Antibody Fv mutants against a bacterial PemK/MazF family toxin

Target, a type II toxin-antitoxin system PemK/MazF family toxin: MPVQAWRVYLIKFPLPDQPGKAITKFAVNLQEGRTIRHSPTMVCVIITTFQSAEPGKLYPTDVILTPEESGTKFGAKVLCNQIHTIDKPMIIDFKYRLSPATMREIDERLLLGVGIIKIEDLESETE

Starting Fv: VH: QVQLQQSGAELVKPGASVKISCKASGVNKNNYVNNWVKQRPGKGLEWIGQIHAVLDRLNYNGKFKGKATLTADKSSSTAYMQLSSLSSEDSAVYFCARRPFLSPGLAMDYWGQGTSVTVSS VL: DIQMTQTTSSLSASLGDRVTISCRASQDILSRLNWYQQKPDGTVKLLIYYLSYLASGVPSRFSGSGSGTDYSLTISNLEQEDIATYFCQQAYSVELTFGGGTKLEIK

Folding the sequences together gives this model.
């Protein structure tokens, strides 16, 4: 299965504290071009589905997906602080593409998620 | 409290250029995406483009490529829009609008007061 | 590009009425829609983002709904300060586009 940028895949996600076990998760591939085409792995971020109309705790690194974009009842969030490297054989299926606006939001949150931008640098400074 | 102060009204001749400024206060100088919006009577709001201070990216509405040039001075938290080769169609109120870096939905939270540009023949 | 259409350019209603303002997109925008309010003095503020989330300080009488290409803003129990022009804006693309606006007047 060819892996393409900004696409959501269903993956087998290994549980490091339970050897031999994996759970199914949705993930967004972050890579494109030569980097992903020739790699045996995919670098991705995890998606979790909201369980109710009130989404609970949201972190600054989270990107909200509407119910329509995620194909879920209450929507979902992209966890831009949960960056993983997954072997391509762990990819089960392609699910959907993200909108260009969502891709921009993920780019923004990744800067925070990898520590290029710090929370304290985003706090307001009077000038 | 975030405030966007735009430069004053401009009365200009056809064929000239004008440069509008938008100075922000109450924000981190690198924590914004600055948008420009045109409003003519009866035409509603038109998005002109944006400058993304963090990603160092410019995006233009194709209709305004060649008409508008967006720049920024990050040290003063001031964004600029230059309009070139002015004609009567460019007479409008021009807004700057900013979102904080992590504003959800790419929504423009903060708006300047608008700058009226009148192109007289 | 994505065209946003508000077919009703002007609308009159009485205080206390329920008012619905429509907005149509030229393609599916996956509920990625924002609403703005422009007061008669020209000041603009964000009203609703992500279809239905109220911006800070916006009264609960405002609500947004819709899906696909068809969206609406509803004002329940119309008040005098709601005199304004309302614009929808798609946030599906990074190249943003606005509807033509709907001017709301109270009678």
């Amino acid at each position: 299965m060819p892996v393409q940028a900004w696409r959501v895949y269903l993956i087998k996600f290994p549980l490091p504290d339970q050897p031999g076990k994996a759970i199914t998760k949705f993930a967004v591939n972050l890579q494109e071009g030569r980097t992903i085409r020739h790699s045996p792995t995919m670098v991705c971020v995890i998606i979790t589905t909201f369980q109710s109309a009130e989404p609970g705790k949201l972190y600054p690194t989270d990107v909200i997906l509407t119910p329509e974009e995620s194909g879920t009842k209450f929507g979902a969030k992209v966890l831009c602080n949960q960056i993983h490297t997954i072997d391509k054989p762990m990819i089960i299926d392609f699910k959907y593409r993200l909108s260009p606006a969502t891709m921009r939001e993920i780019d923004e949150r990744l800067l925070l998620g990898v520590g290029i931008i710090k929370i304290e640098d985003l706090e307001s400074e009077t000038e | 409290q975030v405030q966007l102060q735009q430069s004053g009204a401009e009365l200009v001749k056809p064929g000239a250029s004008v440069k509008i400024s938008c100075k922000a206060s109450g924000v981190n100088k690198n924590n914004y995406v600055n948008n420009w919006v045109k409003q003519r009577p009866g035409k509603g709001l038109e998005w002109i483009g944006q400058i993304h201070a963090v990603l160092d990216r410019l995006n233009y509405n194709g209709k305004f490529k060649g008409k508008a040039t967006l720049t920024a001075d990050k040290s003063s938290s001031t964004a600029y829009m230059q309009l070139s080769s002015l004609s009567s169609e460019d007479s409008a109120v021009y807004f700057c609008a900013r979102r904080p870096f992590l504003s959800p939905g790419l929504a423009m939270d903060y708006w300047g007061q608008g700058t009226s540009v009148t192109v007289s023949s | 590009d994505i065209q946003m259409t508000q077919t009703t350019s002007s609308l009159s209603a009485s205080l206390g009425d329920r008012v619905t303002i429509s907005c149509r997109a030229s393609q599916d925008i996956l509920s990625r829609l924002n609403w703005y309010q422009q007061k008669p003095d020209g000041t603009v503020k964000l009203l609703i983002y992500y279809l239905s989330y109220l911006a800070s300080g916006v009264p609960s009488r405002f609500s947004g709904s819709g899906s696909g290409t068809d969206y609406s803003l509803t004002i329940s129990n119309l008040e005098q300060e709601d005199i304004a022009t309302y614009f929808c804006q798609q946030a599906y693309s990074v190249e943003l586009t606005f509807g033509g606006g709907t001017k709301l007047e109270i009678k």

The site centred on the target helix from P100 to L112, which presented the charged residues R104, E105, D107, E108 and R109. The heavy chain also reached target I117, D121 and L122, and the light chain reached target I64, T66, E68 and E69. Numbering ran sequentially along each chain.

All structures and binding outcomes described here came from computation, not experiment. Each mutant was compared with the parent sequence, meaning the best design up to that point.

1. Light V94L left predicted affinity about the same. Valine had rested against target R104, and the longer leucine reached target P100 as well. The added contact brought no clear benefit, and the mutation was not kept.

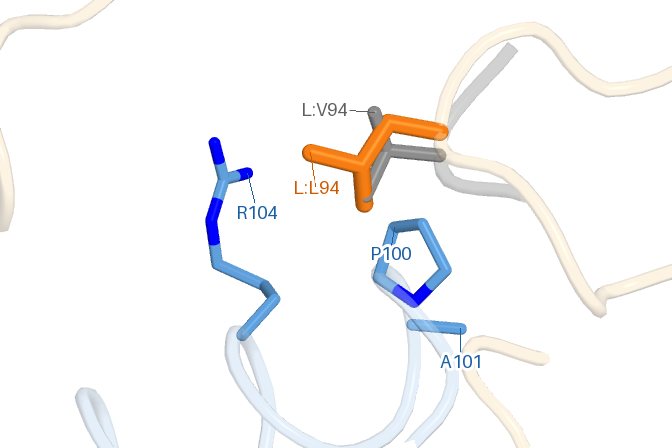
Light V94L, with the old side chain in gray, the new one in orange, and target P100, A101 and R104 in blue. The close-ups each come from a single predicted structure, whose polar contacts are dashed; the discussion ignores those that don't recur across predictions.

2. Heavy N28W was predicted to be harmless but no improvement, so the parent sequence stood. Asparagine had hydrogen-bonded to the backbone of target D121, whereas tryptophan found no lasting partner. That bond was apparently dispensable.

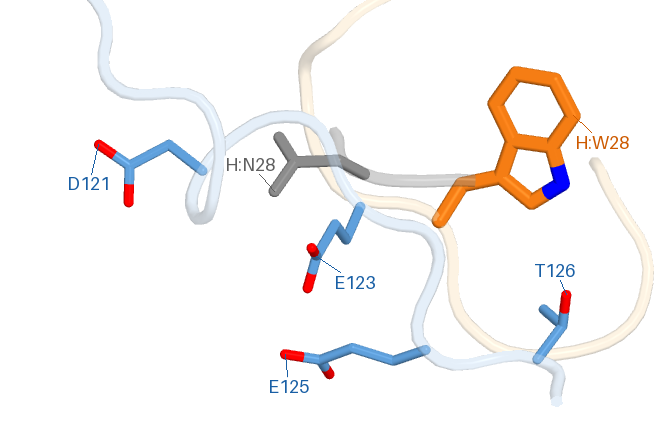
Heavy N28W beside target D121, E123, E125 and T126.

3. Heavy V27F decreased predicted affinity and was dropped. Valine had only grazed target S124 and E125, and phenylalanine grazed E125 alone. Elsewhere, heavy Q50 and H52 lost their hydrogen bonds to target R104 and E108, and heavy V54 came off target I117. The bulkier ring may have shifted the neighbouring loop.

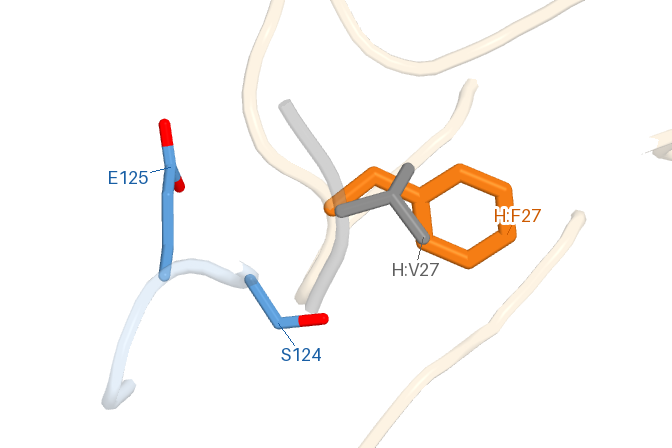
Heavy V27F near target S124 and E125.

4. With light Y92K, predicted affinity hardly moved, and tyrosine was retained. Lysine gave up the ring's packing against target S99 and P100 but preserved the backbone-to-backbone hydrogen bond with target A101, suggesting that the ring was not essential.

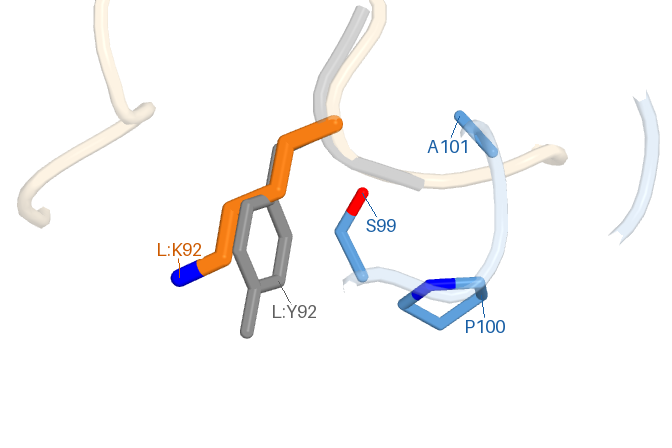
Light Y92K with target S99, P100 and A101.

5. Heavy F101L increased predicted affinity, and this mutant became the parent sequence. Phenylalanine had lain against target E108, L111 and L122, and leucine exchanged L111 for I117. Neighbouring heavy L102 also gained target I117 and a backbone hydrogen bond to target E108. Heavy R99 no longer sat close to the like-charged target R104, although heavy Q50 and G105 lost hydrogen bonds. The smaller hydrophobic side chain may have let CDR-H3 settle more comfortably against the helix.

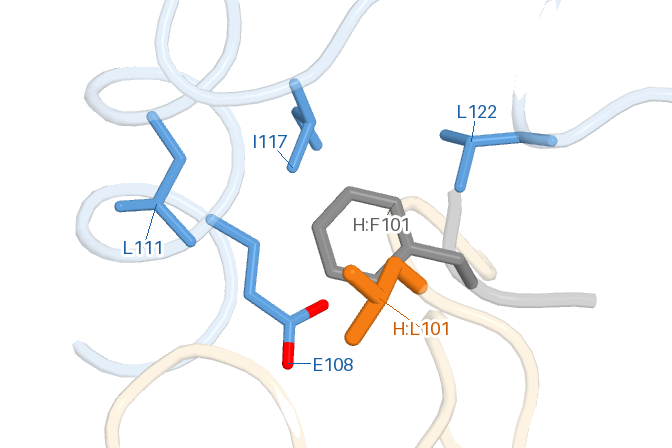
Heavy F101L among target E108, L111, I117 and L122.

6. Heavy L101I with light L30Q, R32S and Y50R was predicted to be very harmful and was discarded. Heavy I101 held on to target E108 but lost I117 and L122, and light Q30 only brushed target E69. Light S32, much shorter than arginine, lost the salt bridge to target E105, the hydrogen bond to T102 and most of the contact with A101. A new salt bridge from light R50 to target E105 evidently did not make up for the combined losses.

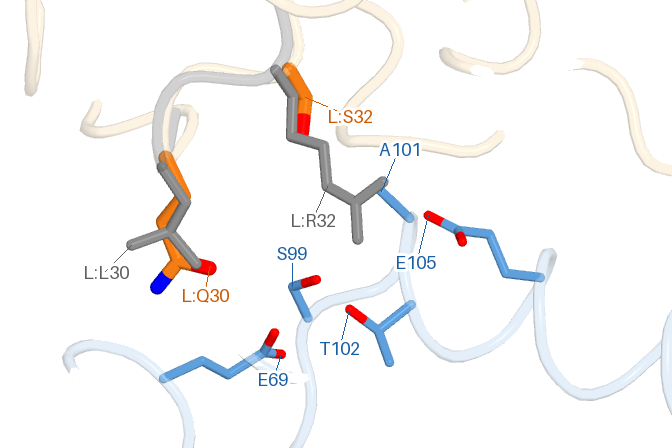
Light R32S and L30Q with target E69, S99, A101, T102 and E105.

7. Heavy N31Y and P104R with light S31Y and R32Y increased predicted affinity, and all were carried into the parent sequence. Heavy N31 had contacted only target L122, while tyrosine covered I117, D121 and L122 and hydrogen-bonded to D121 and the K118 backbone. Heavy R104 reached target I64, where proline had merely grazed E105. Light Y31, replacing an unengaged serine, lay against target T66 and E68 and hydrogen-bonded to E68. Light Y32 kept arginine's contacts with target A101 and T102, and replaced its E105 salt bridge with packing and a hydrogen bond. Heavy L101 meanwhile lost target I117 and L122. Tyrosine's ring and hydroxyl plausibly suited these partly nonpolar, partly acidic surfaces, but no single mutation could be credited.

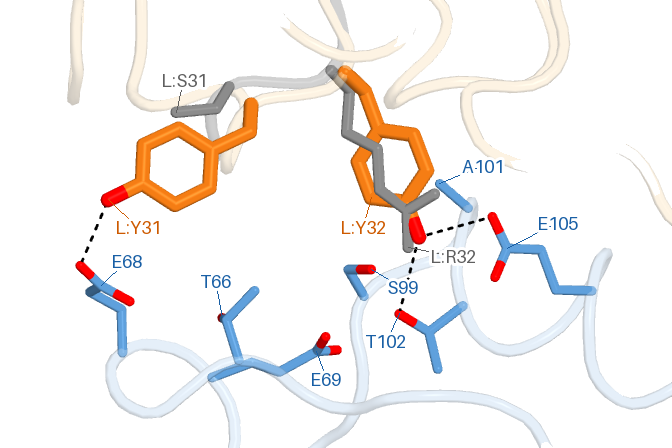
Light R32Y and S31Y with target T66, E68, A101, T102 and E105.

8. Heavy L106I with light Y32D, Y92W and S93T sharply decreased predicted affinity and was rejected. The mutant could not be placed reliably on the target. In the parent sequence, heavy L106 and light Y32 had both covered target A101 and E105. An aspartate facing E105 might have been repelled, though its effect was not isolated.

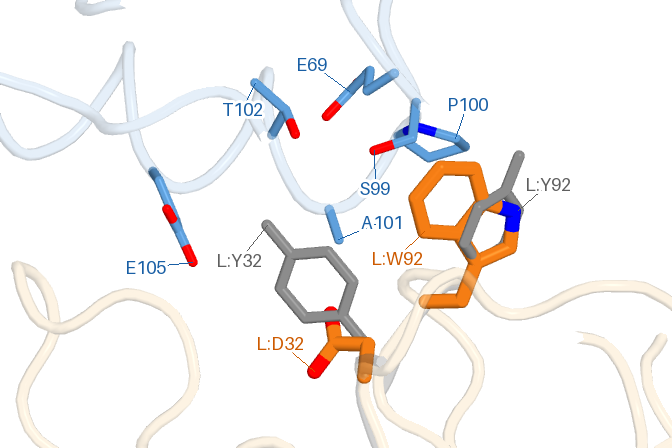
Light Y92W and Y32D laid onto the parent's pose, with target S99, P100, A101, T102 and E105.

9. Heavy R57P, L101V and L102K with light S93D were predicted to be strongly harmful and were not kept. Proline removed the salt bridge to target D107, and light D93 lost a backbone hydrogen bond to target R104, while heavy V101 still met target E108. Heavy K102 lost leucine's backbone hydrogen bonds and its packing against target E108 and I117. It also put a positive charge beside target R109, probably adding repulsion.

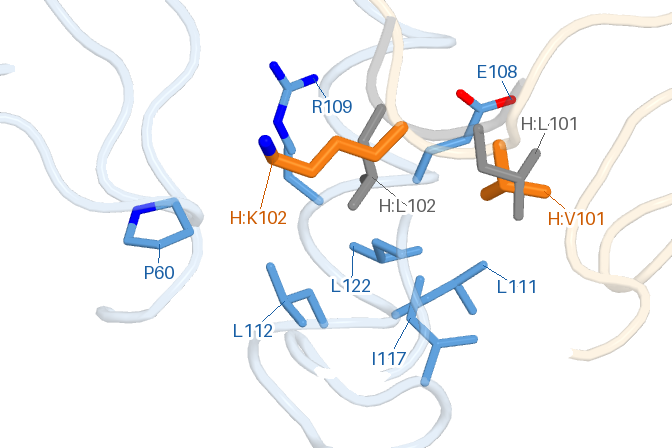
Heavy L102K and L101V with target E108, R109, L112, I117 and L122.

10. For heavy Y31W with light L30K, A91Q and Y92V, predicted affinity decreased, leaving the parent sequence in place. Tryptophan only skimmed target L122, losing tyrosine's broad packing and its hydrogen bonds to K118 and D121. Light K30 left target E69, and light V92 left target S99 and P100, though the backbone bonds at light 91 and 92 survived. Heavy 31 showed the broadest loss, but the cost may have been shared.

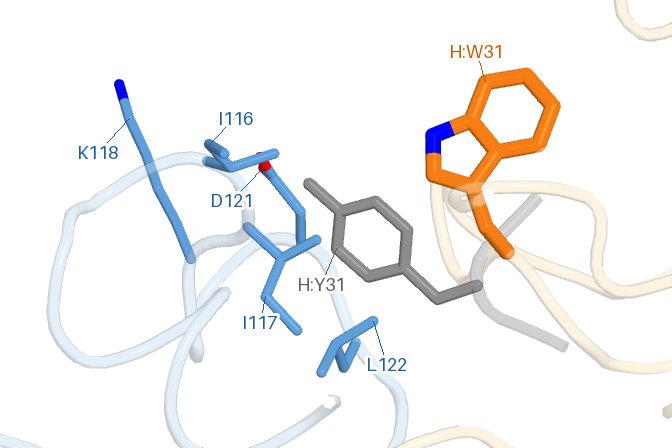
Heavy Y31W with target I117, K118, D121 and L122.

11. Heavy L101R with light L30R, Y92L and S93L caused a large decrease in predicted affinity and was set aside. The original residues had contacted target E108, E69, S99 to A101, and R104, respectively. No dependable model of the new complex emerged, so contacts could not explain the result.

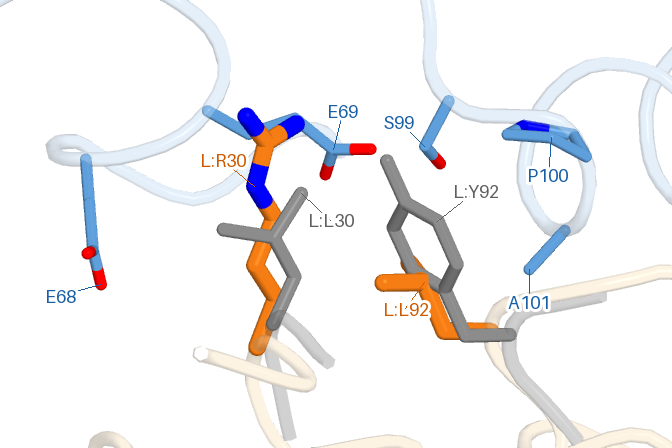
Light Y92L and L30R with target E68, E69, S99, P100 and A101.

12. Heavy V33I, L101K and L102A with light Y92A were predicted to be very harmful and were dropped. The binding geometry was uncertain. Alanine at heavy 102 would be too short to reproduce leucine's packing across target E108, R109, I117 and L122, which was one possible cause.

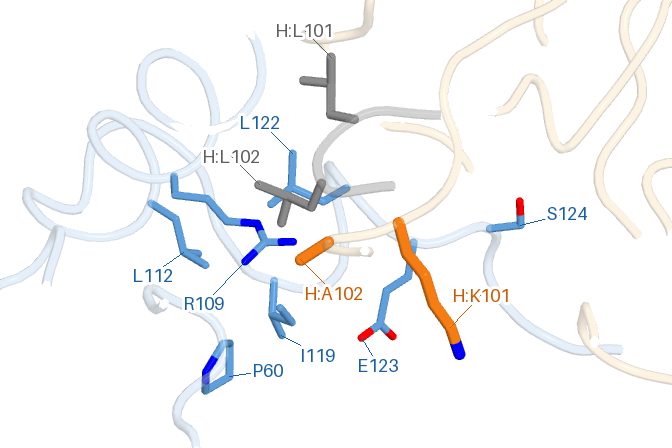
Heavy L102A and L101K with target P60, R109, L112, I119 and L122.

13. Light L96Y made no real difference to predicted affinity and was not adopted. Leucine had made no consistent contact, and even the larger tyrosine only brushed target R104, so the position seemed peripheral.

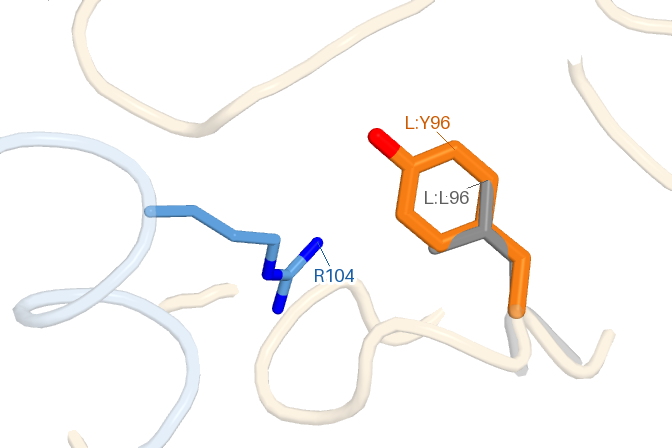
Light L96Y near target R104.

14. Heavy L102N was predicted to be harmful, and leucine stayed. Asparagine kept the backbone hydrogen bond to target R109 and the contact with L122, but lost the bond to E108 and the packing against E108, R109 and I117. Heavy Y31 also lost its hydrogen bonds and its contact with target L122. Because the side chains were similar in size, this single mutation pointed to a need for hydrophobic character.

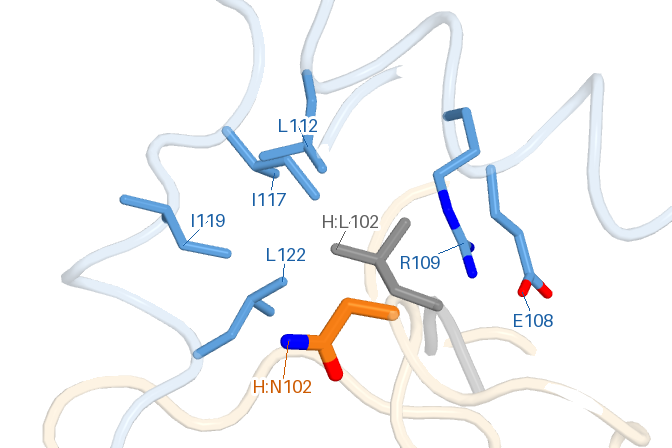
Heavy L102N with target E108, R109, I117 and L122.

15. With heavy H52R, L101N and R104L plus light A91Q, predicted affinity decreased steeply, and the parent sequence was unchanged. Heavy L101 and R104 had rested on target E108 and I64, heavy H52 had lightly touched target E108 and L111, and the light A91 backbone had bonded to target R104. The mutant's placement was too uncertain to identify a cause.

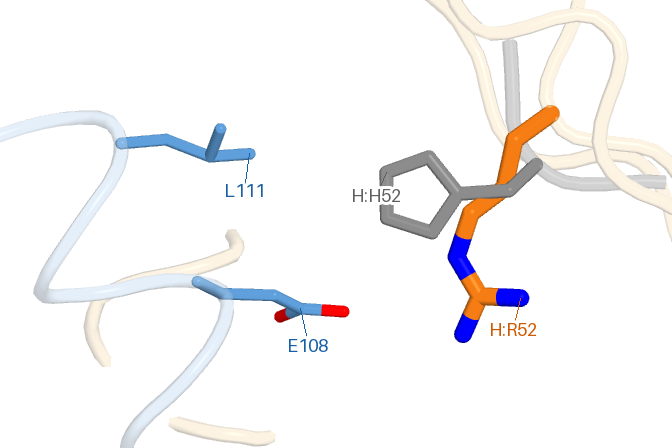
Heavy H52R laid onto the parent's pose, near target E108 and L111.

16. Heavy K29R and R99Y with light Y50F and A91G were predicted to be highly harmful and were rejected. Heavy R29 added a salt bridge to target D121, but heavy Y99 lost the one to target E108. Light F50 lost only a faint contact with target T66, and light G91 kept its backbone bond. Heavy L106 and light Y31 and S93 also lost contacts. The charge pair at the central helix may have mattered more than the new one, though neither was tested alone.

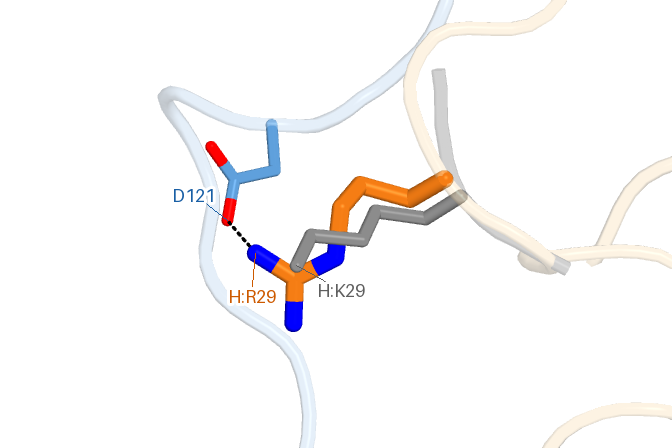
Heavy K29R beside target D121.

17. Light A91T was predicted to be harmless, with no gain, and was not kept. The hydrogen bond to target R104 persisted, presumably because it came from the binder's backbone, while light V94 lost its packing against that residue.

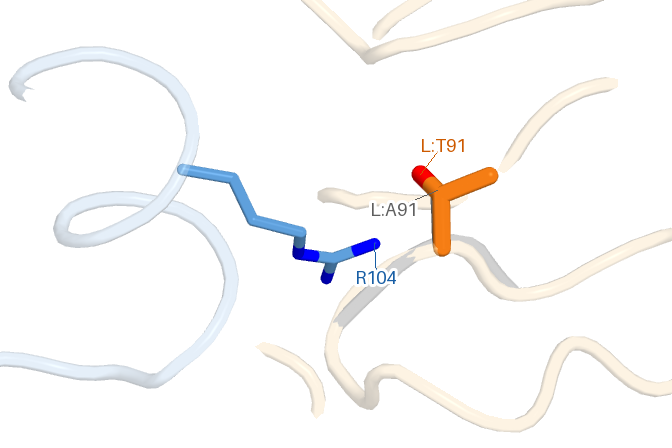
Light A91T beside target R104.

The best design overall was mutant 7, which carried heavy N31Y, F101L and P104R and light S31Y and R32Y. Its predicted affinity was higher than that of the starting Fv, and its interface was modelled with confidence.

Final Fv: VH: QVQLQQSGAELVKPGASVKISCKASGVNKNYYVNNWVKQRPGKGLEWIGQIHAVLDRLNYNGKFKGKATLTADKSSSTAYMQLSSLSSEDSAVYFCARRPLLSRGLAMDYWGQGTSVTVSS VL: DIQMTQTTSSLSASLGDRVTISCRASQDILYYLNWYQQKPDGTVKLLIYYLSYLASGVPSRFSGSGSGTDYSLTISNLEQEDIATYFCQQAYSVELTFGGGTKLEIK

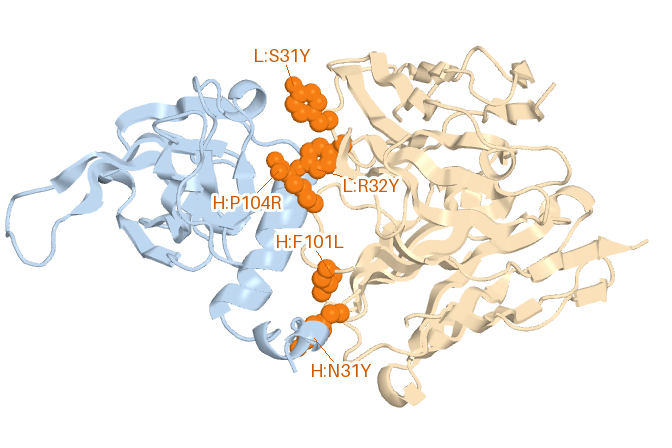
The whole final complex, with the target in pale blue, the binder in pale orange and the side chains that differ from the start as orange spheres.

At the centre of the site, the predictions favored leucines at heavy 101 and 102, the former against target E108 and the latter extending to R109, I117 and L122. Single mutations supported both choices. Around them, the predictions favored, as a group, tyrosines at heavy 31 and light 31 and 32 together with arginine at heavy 104. The tyrosines combined packing with hydrogen bonds to target D121, E68 and E105. The best design also retained salt bridges from heavy R57 and R99 to target D107 and E108, and the packing of heavy L106 along the helix. Light 91 to 93 hydrogen-bonded through their backbone, and light 91, 92, 94 and 96 each tolerated a single substitution.

The clearest things to avoid were a polar replacement for heavy L102 and a bulky ring at heavy 27. Combinations that removed the central salt bridges, replaced heavy Y31 or heavy L101, or put a short polar residue at light 32 were also predicted to be harmful, although the share due to each mutation remained unresolved.